Mutating a nanobody against a DUF4177 domain-containing protein

The target was a DUF4177 domain-containing protein from Verrucomicrobiota, or possibly one domain of it: MSLSYKSFVVTVPGLKVKGDDTSTKMSGMISEVLNEQAKFGWELKQITPALIRDGALQKVILTMEKEVKKSKD

The starting binder was a nanobody (VHH) of 114 residues: QVQLVESGGGLVQAGGSLRLSCAASGSIADALQVGWYRQAPGKQRELVAAIVKGFPPEYADSVKGRFTLSRDNAKNTVYLQMNSLKPEDTAVYYCNVLLGLSYWGQGTQVTVSS

Structure prediction before any mutation:
């Protein structure tokens, strides 16, 4: 089995600042990191809520998977 | 509000080395991702190298083994050590920091002559 996994937290900084649009920032950060990590061969496996406040996701955990085998397999 | 300023670009002969620096106006310790992109004339901007917080750097296949991405959080600076440079590495290199928003520098020109 030649699969590698990584999990990391996405947090929207400045959450304590009034007026921040946390949901738009969270979705943008998730999209950007997923698209860029895909260029390195990482695929999204799961997004796990880690902190919900006032009905909005403040932290999520992204779990990603990558094959580390050579191409002939 | 983070401002990024790249430096270290220039003209270098093939086989040479350059070290790019990206100085941030504020803390980047909490950035989800820091990295370098490049854009050659007439081409789409491409990801060169990136660090996701807590993980080792990753590299595009075209630069793997030749470029080394690092960061110094105490100095709020991201580095790209470029060795064994080739003419195809010629591009404007941009620093990128993902910290709530995506922040970009103005770019620094790297030109590799044969």
């Amino acid at each position: 089995m030649s699969l590698s996994y990584k999990s990391f937290v996405v947090t929207v900084p400045g959450l304590k600042v009034k007026g921040d649009d946390t949901s738009t920032k969270m979705s943008g950060m998730i999209s950007e990191v997923l698209n860029e990590q895909a260029k390195f061969g990482w695929e999204l496996k799961q997004i796990t809520p880690a902190l919900i406040r006032d009905g909005a996701l403040q932290k999520v955990i992204l779990t990603m998977e990558k094959e580390v085998k050579k191409s002939k397999d | 509000q983070v401002q990024l300023v790249e430096s270290g670009g220039g003209l270098v002969q093939a086989g040479g080395s350059l070290r790019l620096s990206c100085a941030a106006s504020g803390s980047i310790a909490d950035a989800l991702q820091v990295g370098w992109y490049r854009q050659a004339p007439g081409k789409q901007r491409e990801l060169v190298a990136a660090i996701v917080k807590g993980f080792p750097p990753e590299y595009a296949d075209s630069v793997k083994g030749r470029f080394t991405l690092s960061r110094d959080n105490a100095k709020n600076t991201v580095y790209l050590q470029m060795n064994s440079l080739k003419p195809e590495d010629t591009a404007v290199y941009y620093c990128n920091v993902l910290l709530g928003l995506s922040y970009w520098g103005q770019g620094t020109q790297v030109t590799v002559s044969s």

Residues are numbered sequentially along each chain, without an antibody scheme. The site on the target combined a helical face, running from Lys25 to Phe40, with the strand residues Lys6 to Val10 and the nearby Pro13, Trp42 and Lys66. Target Phe8, Val10, Met29 and Val33 formed a hydrophobic patch, with the acidic Glu32 and Glu36 alongside.

In the starting design, binder Leu32 sat on that patch, Gln33 and Tyr37 hydrogen-bonded to the helix, and Glu58 paired with target lysines. All structures and outcomes here were computed, and no affinity measurement backs them. Each trial mutated the current lead, which at first was the starting binder.

Trial 1. Leu32Phe, Gln33Lys, Glu58Gly and Asn96Leu together came out far behind in the prediction. Binder Leu32 had covered the hydrophobic patch, Gln33 had hydrogen-bonded to target Glu36 and Gln37, and Asn96 had grazed the helix. Glycine removed the side chain that formed salt bridges with target Lys6 and Lys66. The variant could not be placed reliably, and no single mutation could be blamed.

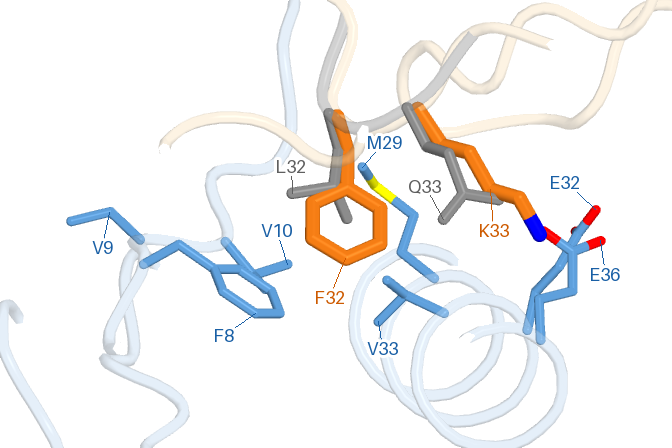
Leu32Phe and Gln33Lys laid onto the earlier design's pose, with old side chains in gray, new ones in orange and target residues, including Phe8, Met29 and Glu36, in blue. Throughout, dashed lines are the polar contacts of just the one model drawn; some don't hold up in repeat predictions, and the text doesn't count them.

Trial 2. The combination of Leu32Tyr, Gln33Phe, Glu58Leu and Gly100Ala was strongly disfavored by the calculation, and no dependable pose emerged. It put aromatic rings where CDR1 had met the patch and helix, removed the charge facing the target lysines, and added a methyl group near target Pro13. Crowding and lost salt bridges were both plausible causes.

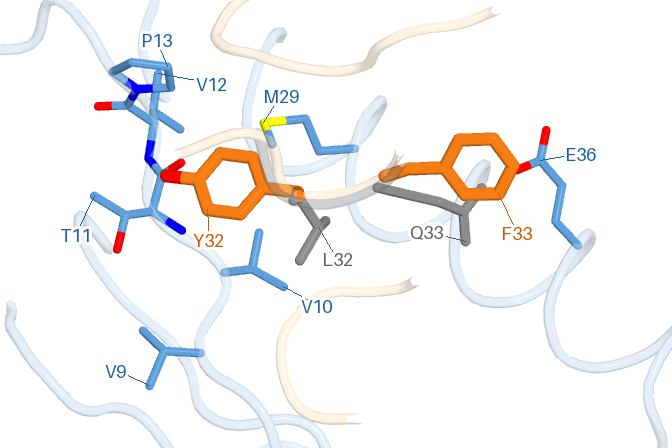
Leu32Tyr and Gln33Phe laid onto the earlier pose, near target Val10, Met29 and Glu36.

Trial 3. Gly100Ile, in CDR3, was predicted to impair binding severely. The glycine had only brushed target Pro13, Lys25 and Met29, and the variant's position was uncertain. A side chain branched so close to the backbone may have been hard for this loop to accommodate.

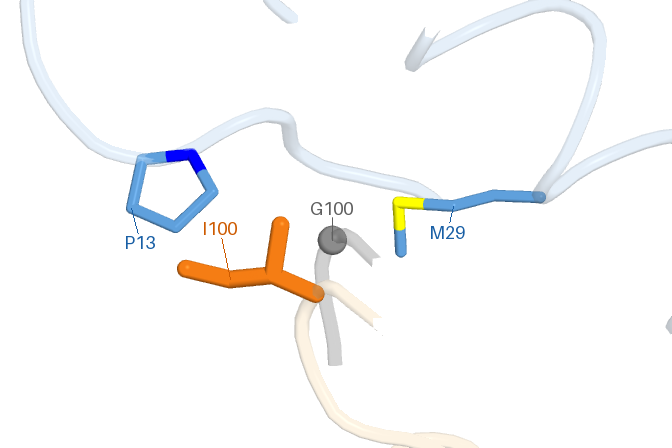
Gly100Ile with target Pro13 and Met29.

Trial 4. Tyr59Trp, in CDR2, was expected to reduce affinity greatly. The tyrosine had made only glancing contact with target Phe40, and the variant gave no trustworthy complex, so the contacts did not explain a loss this large.

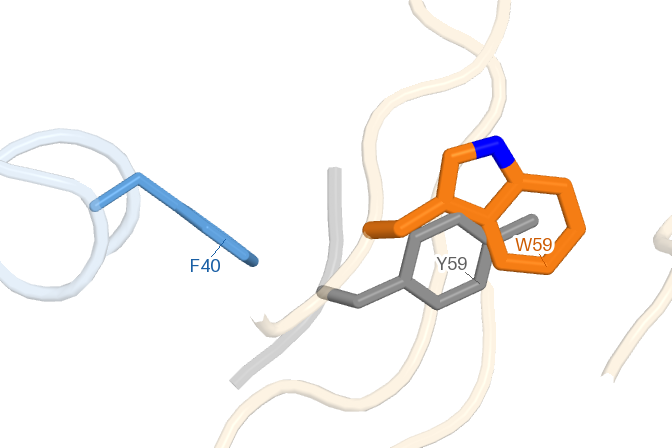
Tyr59Trp beside target Phe40.

Trial 5. Leu98Asn was predicted to be deleterious. This CDR3 leucine had rested against target Met29 and Glu32. The new contacts could not be assigned with confidence, but a polar amide would probably be a poorer partner for the methionine.

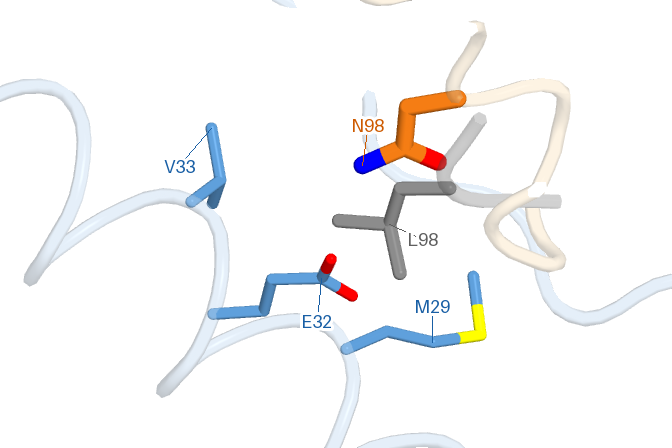
Leu98Asn with target Met29, Glu32 and Val33.

Trial 6. Leu32Ile, Tyr59His, Leu98Asn and Leu99Ile came out behind in the prediction, without a settled pose. The replaced leucines had touched the hydrophobic patch and target Glu32 and Pro13, while the tyrosine lay at the rim. Since Leu98Asn had been unfavorable alone, the result said little about its companions.

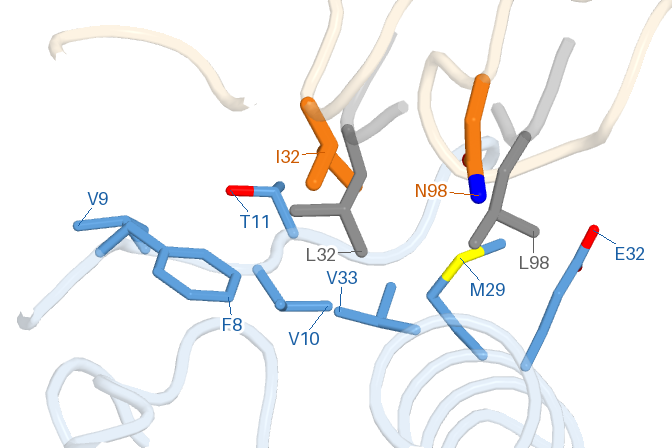
Leu32Ile and Leu98Asn near target Phe8, Val10, Met29 and Glu32.

Trial 7. Gln33Glu, in CDR1, was predicted to be strongly deleterious. The glutamine had hydrogen-bonded to target Glu36 and Gln37. Glutamate has nearly the same shape but lacks the amide donor and carries a negative charge. Repulsion from target Glu36 was a likely cause, although there was no reliable model to show it.

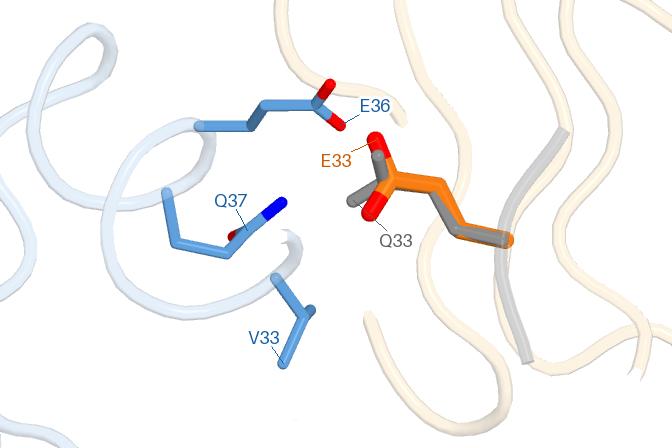
Gln33Glu laid onto the earlier pose, with target Val33, Glu36 and Gln37.

Trial 8. Val52Phe was heavily disfavored by the calculation. This CDR2 valine had been tucked against target Phe8 and Gln37, where strand meets helix. The variant found no convincing placement, perhaps because the space was too small for a ring.

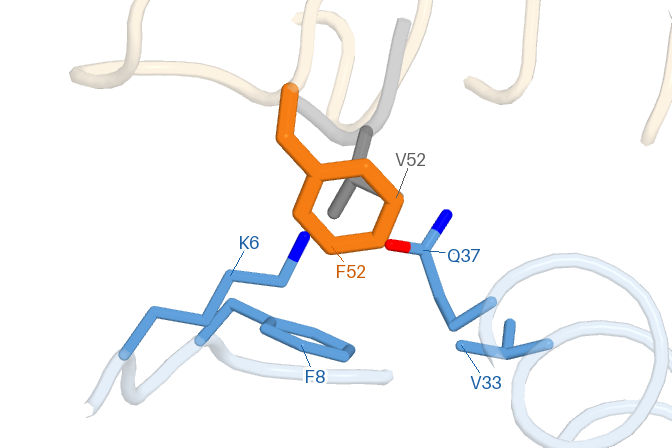
Val52Phe with target Lys6, Phe8, Val33 and Gln37.

Trial 9. Gln33Met was predicted to improve binding, and the variant became the current lead. The hydrogen bonds to target Glu36 and Gln37 gave way to packing against target Val33 and Glu36. A flexible, nonpolar side chain probably extended the hydrophobic contact made by binder Leu32. Interface hydrogen bonds can be worth less than they look, because polar groups must shed water to form them.

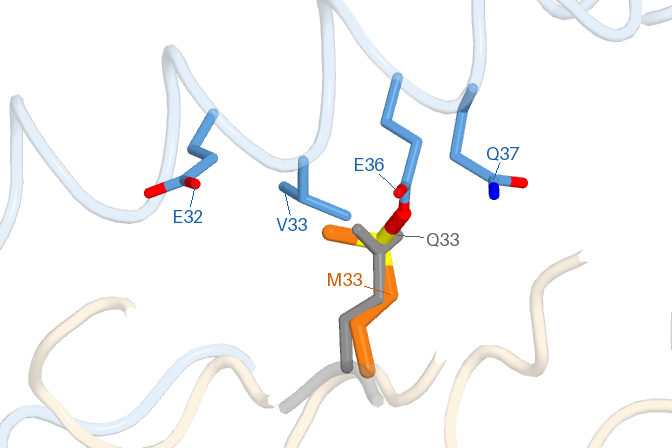
Gln33Met with target Glu32, Val33, Glu36 and Gln37.

Trial 10. Met33Leu, Glu58Asn, Leu98Pro and Gly100Ser fell far behind the new lead in the prediction. Binder Met33 and Leu98 had both lain against the helix, Glu58 had paired with target Lys6 and Lys66, and Gly100 had skimmed the edge of the site. No clear binding mode remained. Lost charge, altered packing or a proline in CDR3 could each have contributed.

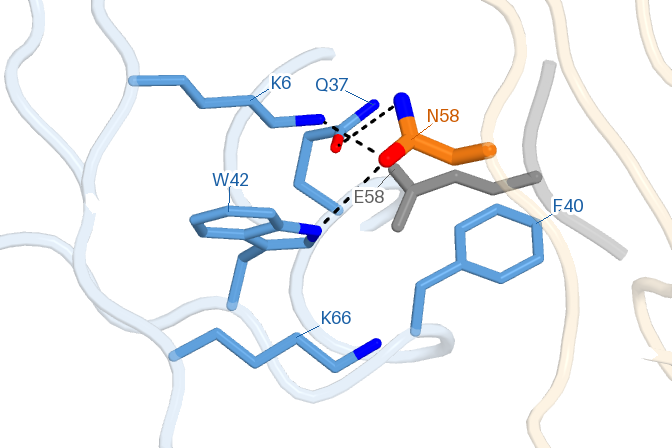
Glu58Asn with target Lys6, Phe40, Trp42 and Lys66.

Trial 11. Phe55Gln, in CDR2, was expected to enhance affinity and was carried forward with Met33. The phenylalanine had lain along target Lys6, Ser7 and Phe8. Glutamine kept the packing against Lys6 and Phe8 and hydrogen-bonded to the backbone of Ser7. An amide can satisfy an exposed strand backbone as a phenyl ring cannot, which may explain the gain.

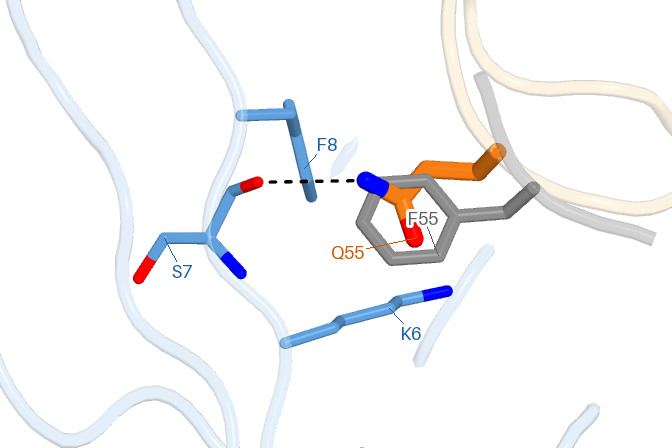
Phe55Gln with target Lys6, Ser7 and Phe8.

Trial 12. With Leu32Asp, affinity was expected to drop sharply. The leucine had contacted target Phe8, Val10, Met29 and Val33, and its replacement left the complex poorly defined. Burying a carboxylate among these nonpolar side chains would presumably be costly.

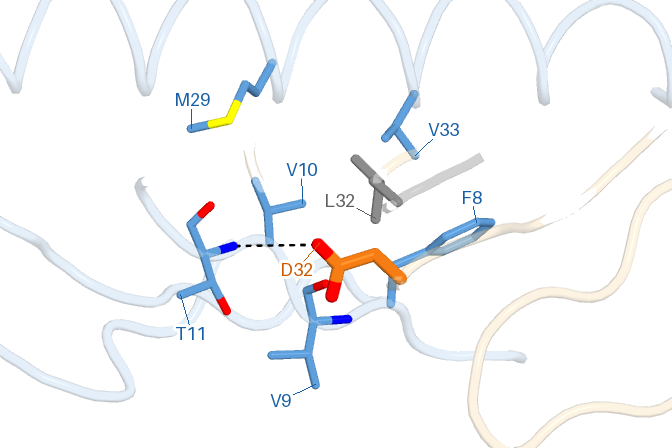
Leu32Asp near target Phe8, Val10, Met29 and Val33.

Trial 13. Val52Asn was predicted to impair binding badly, and it yielded no credible pose. Asparagine is fairly close in size to the valine that had touched target Phe8 and Gln37, but it is polar. Taken with Val52Phe, this suggested a need for both compactness and hydrophobicity.

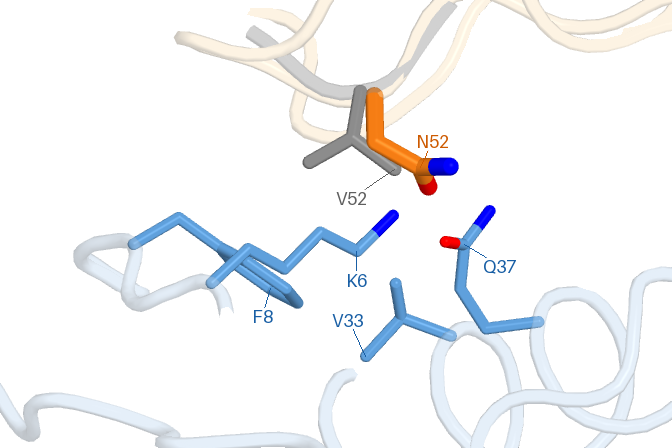
Val52Asn laid onto the earlier pose, near target Phe8 and Gln37.

Trial 14. Tyr59Phe was predicted to be neutral and was not kept. Either ring only grazed target Phe40, so the hydroxyl appeared to contribute little.

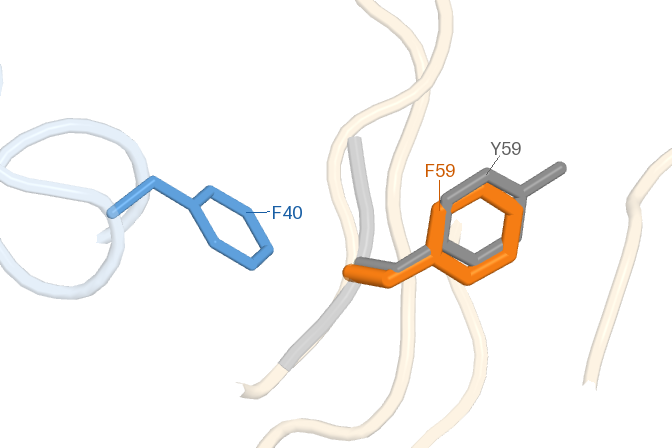
Tyr59Phe beside target Phe40.

Trial 15. Gly100Leu was disfavored by the calculation. Leucine packed against target Lys25 and Met29, which glycine had scarcely reached, but the neighboring binder Leu99 lost its contact with target Pro13. The new packing may have come at the price of shifting the loop.

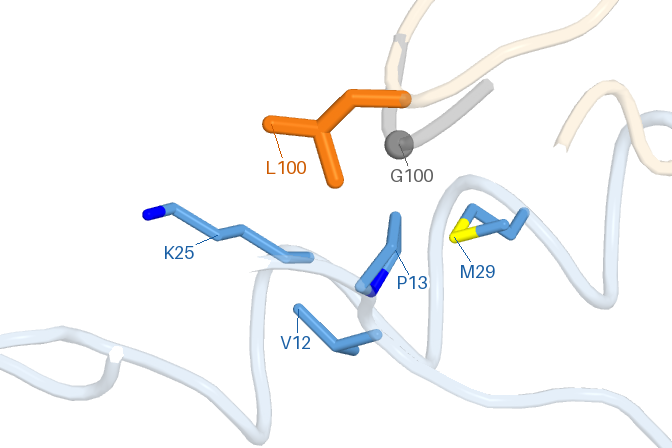
Gly100Leu with target Val12, Pro13, Lys25 and Met29.

Trial 16. Leu32Phe, now on its own, came out far behind in the prediction. No secure arrangement replaced the leucine's fit on the hydrophobic patch. As with aspartate the loss was large, but phenylalanine is nonpolar, so size and shape apparently mattered here too.

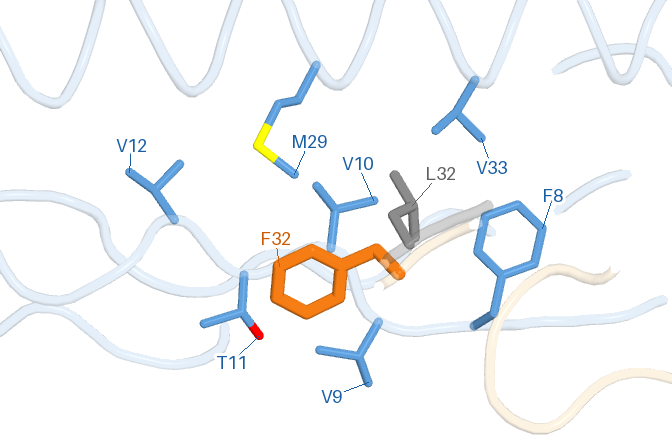
Leu32Phe near target Phe8, Val10, Met29 and Val33.

Trial 17. Asn96Leu alone was predicted to be highly deleterious. Neither residue at this CDR3 position held a steady contact with the target, yet binder Glu58 lost its salt bridge to target Lys66. The effect may have been indirect, since local contacts did not account for it.

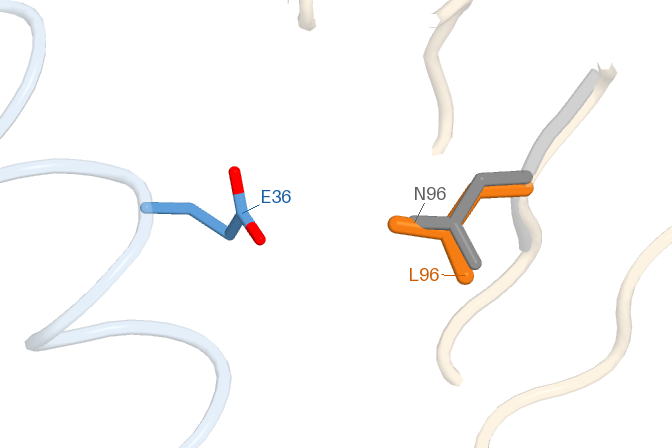
Asn96Leu with target Glu36.

Trial 18. Val52Pro, Lys53Leu, Leu98Arg and Gly100Asn were together expected to reduce affinity greatly. The mutations altered CDR2 near target Phe8 and CDR3 near target Met29, and the binder could no longer be positioned with confidence. Binder Val52 and Leu98 had already been sensitive to single changes, but their share of this loss was unknown.

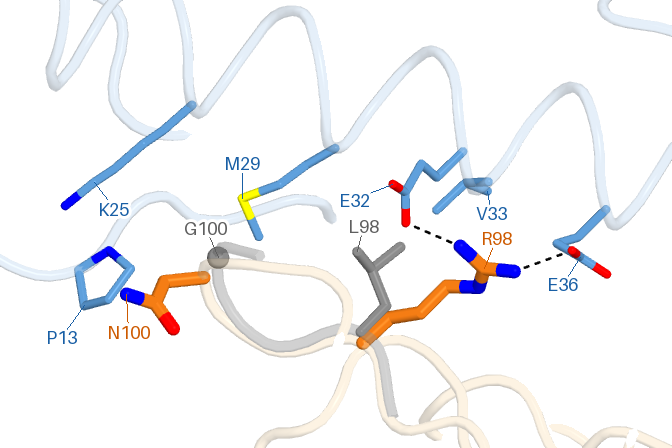
Leu98Arg and Gly100Asn near target Pro13, Lys25, Met29 and Glu32.

Trial 19. Ala50Gly, Tyr59His, Gly100Gln and Leu101Gln were favored by the calculation, and all four entered the current lead. Binder Gln100 packed against target Pro13 and Lys25, which glycine had only brushed. Gly50 gave up most of the alanine's contact with target Phe40, His59 remained marginal, and position 101 had no persistent contact before or after. Elsewhere, binder Met33 gained packing against target Glu32 and binder Leu47 regained it against target Glu36, while binder Tyr37 lost its hydrogen bond and packing with that glutamate. Glutamine's slender, polar-tipped side chain may have suited position 100 better than isoleucine or leucine, but no variant isolated its effect.

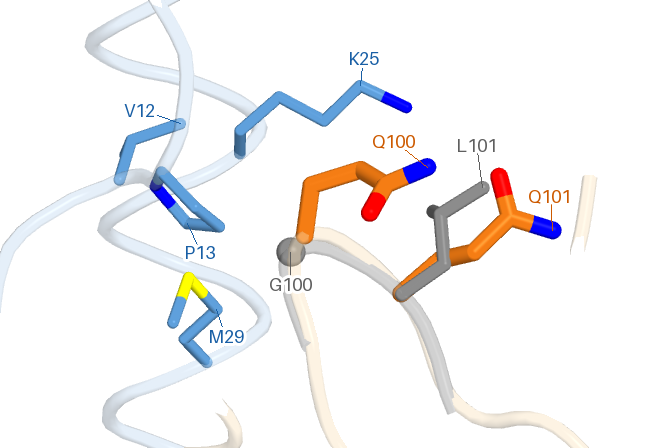
Gly100Gln and Leu101Gln with target Val12, Pro13, Lys25 and Met29.

The best design overall came from trial 19 and carried Gln33Met, Ala50Gly, Phe55Gln, Tyr59His, Gly100Gln and Leu101Gln. It came out far ahead of the start in the prediction, with a confidently modelled interface.

Its sequence was: QVQLVESGGGLVQAGGSLRLSCAASGSIADALMVGWYRQAPGKQRELVAGIVKGQPPEHADSVKGRFTLSRDNAKNTVYLQMNSLKPEDTAVYYCNVLLQQSYWGQGTQVTVSS

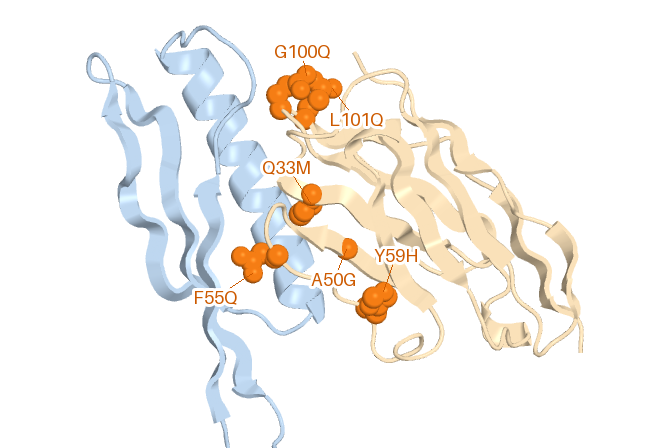
The whole final complex, with the target in pale blue, the binder in pale orange and side chains that differ from the start as orange spheres.

Against this target, the predictions favored a nonpolar center of closely fitted side chains. Binder Leu32 covered target Phe8, Val10, Met29 and Val33, and binder Val52 sat against target Phe8 and Gln37. Along the helix, methionine was preferred to glutamine at binder position 33, and leucine to asparagine at 98. Framework Leu47, which was never varied, rested on target Glu36, Lys39 and Phe40.

Around that center, the favored design made polar contacts. Glutamine at binder position 55 reached the backbone of target Ser7, and binder Ser102 hydrogen-bonded to target Glu32. Binder Glu58 formed salt bridges with target Lys6 and Lys66 and a hydrogen bond with Trp42, though it was only ever replaced alongside other mutations. The support for glutamine at binder position 100 likewise came from a combination.

The predictions argued against aspartate or phenylalanine at binder position 32, asparagine or phenylalanine at 52, and a negative charge at 33 beside the target's glutamates. They also disfavored tryptophan at 59, leucine at 96, and isoleucine or leucine at 100, so even positions that hardly touched the target were poor places to add hydrophobic bulk.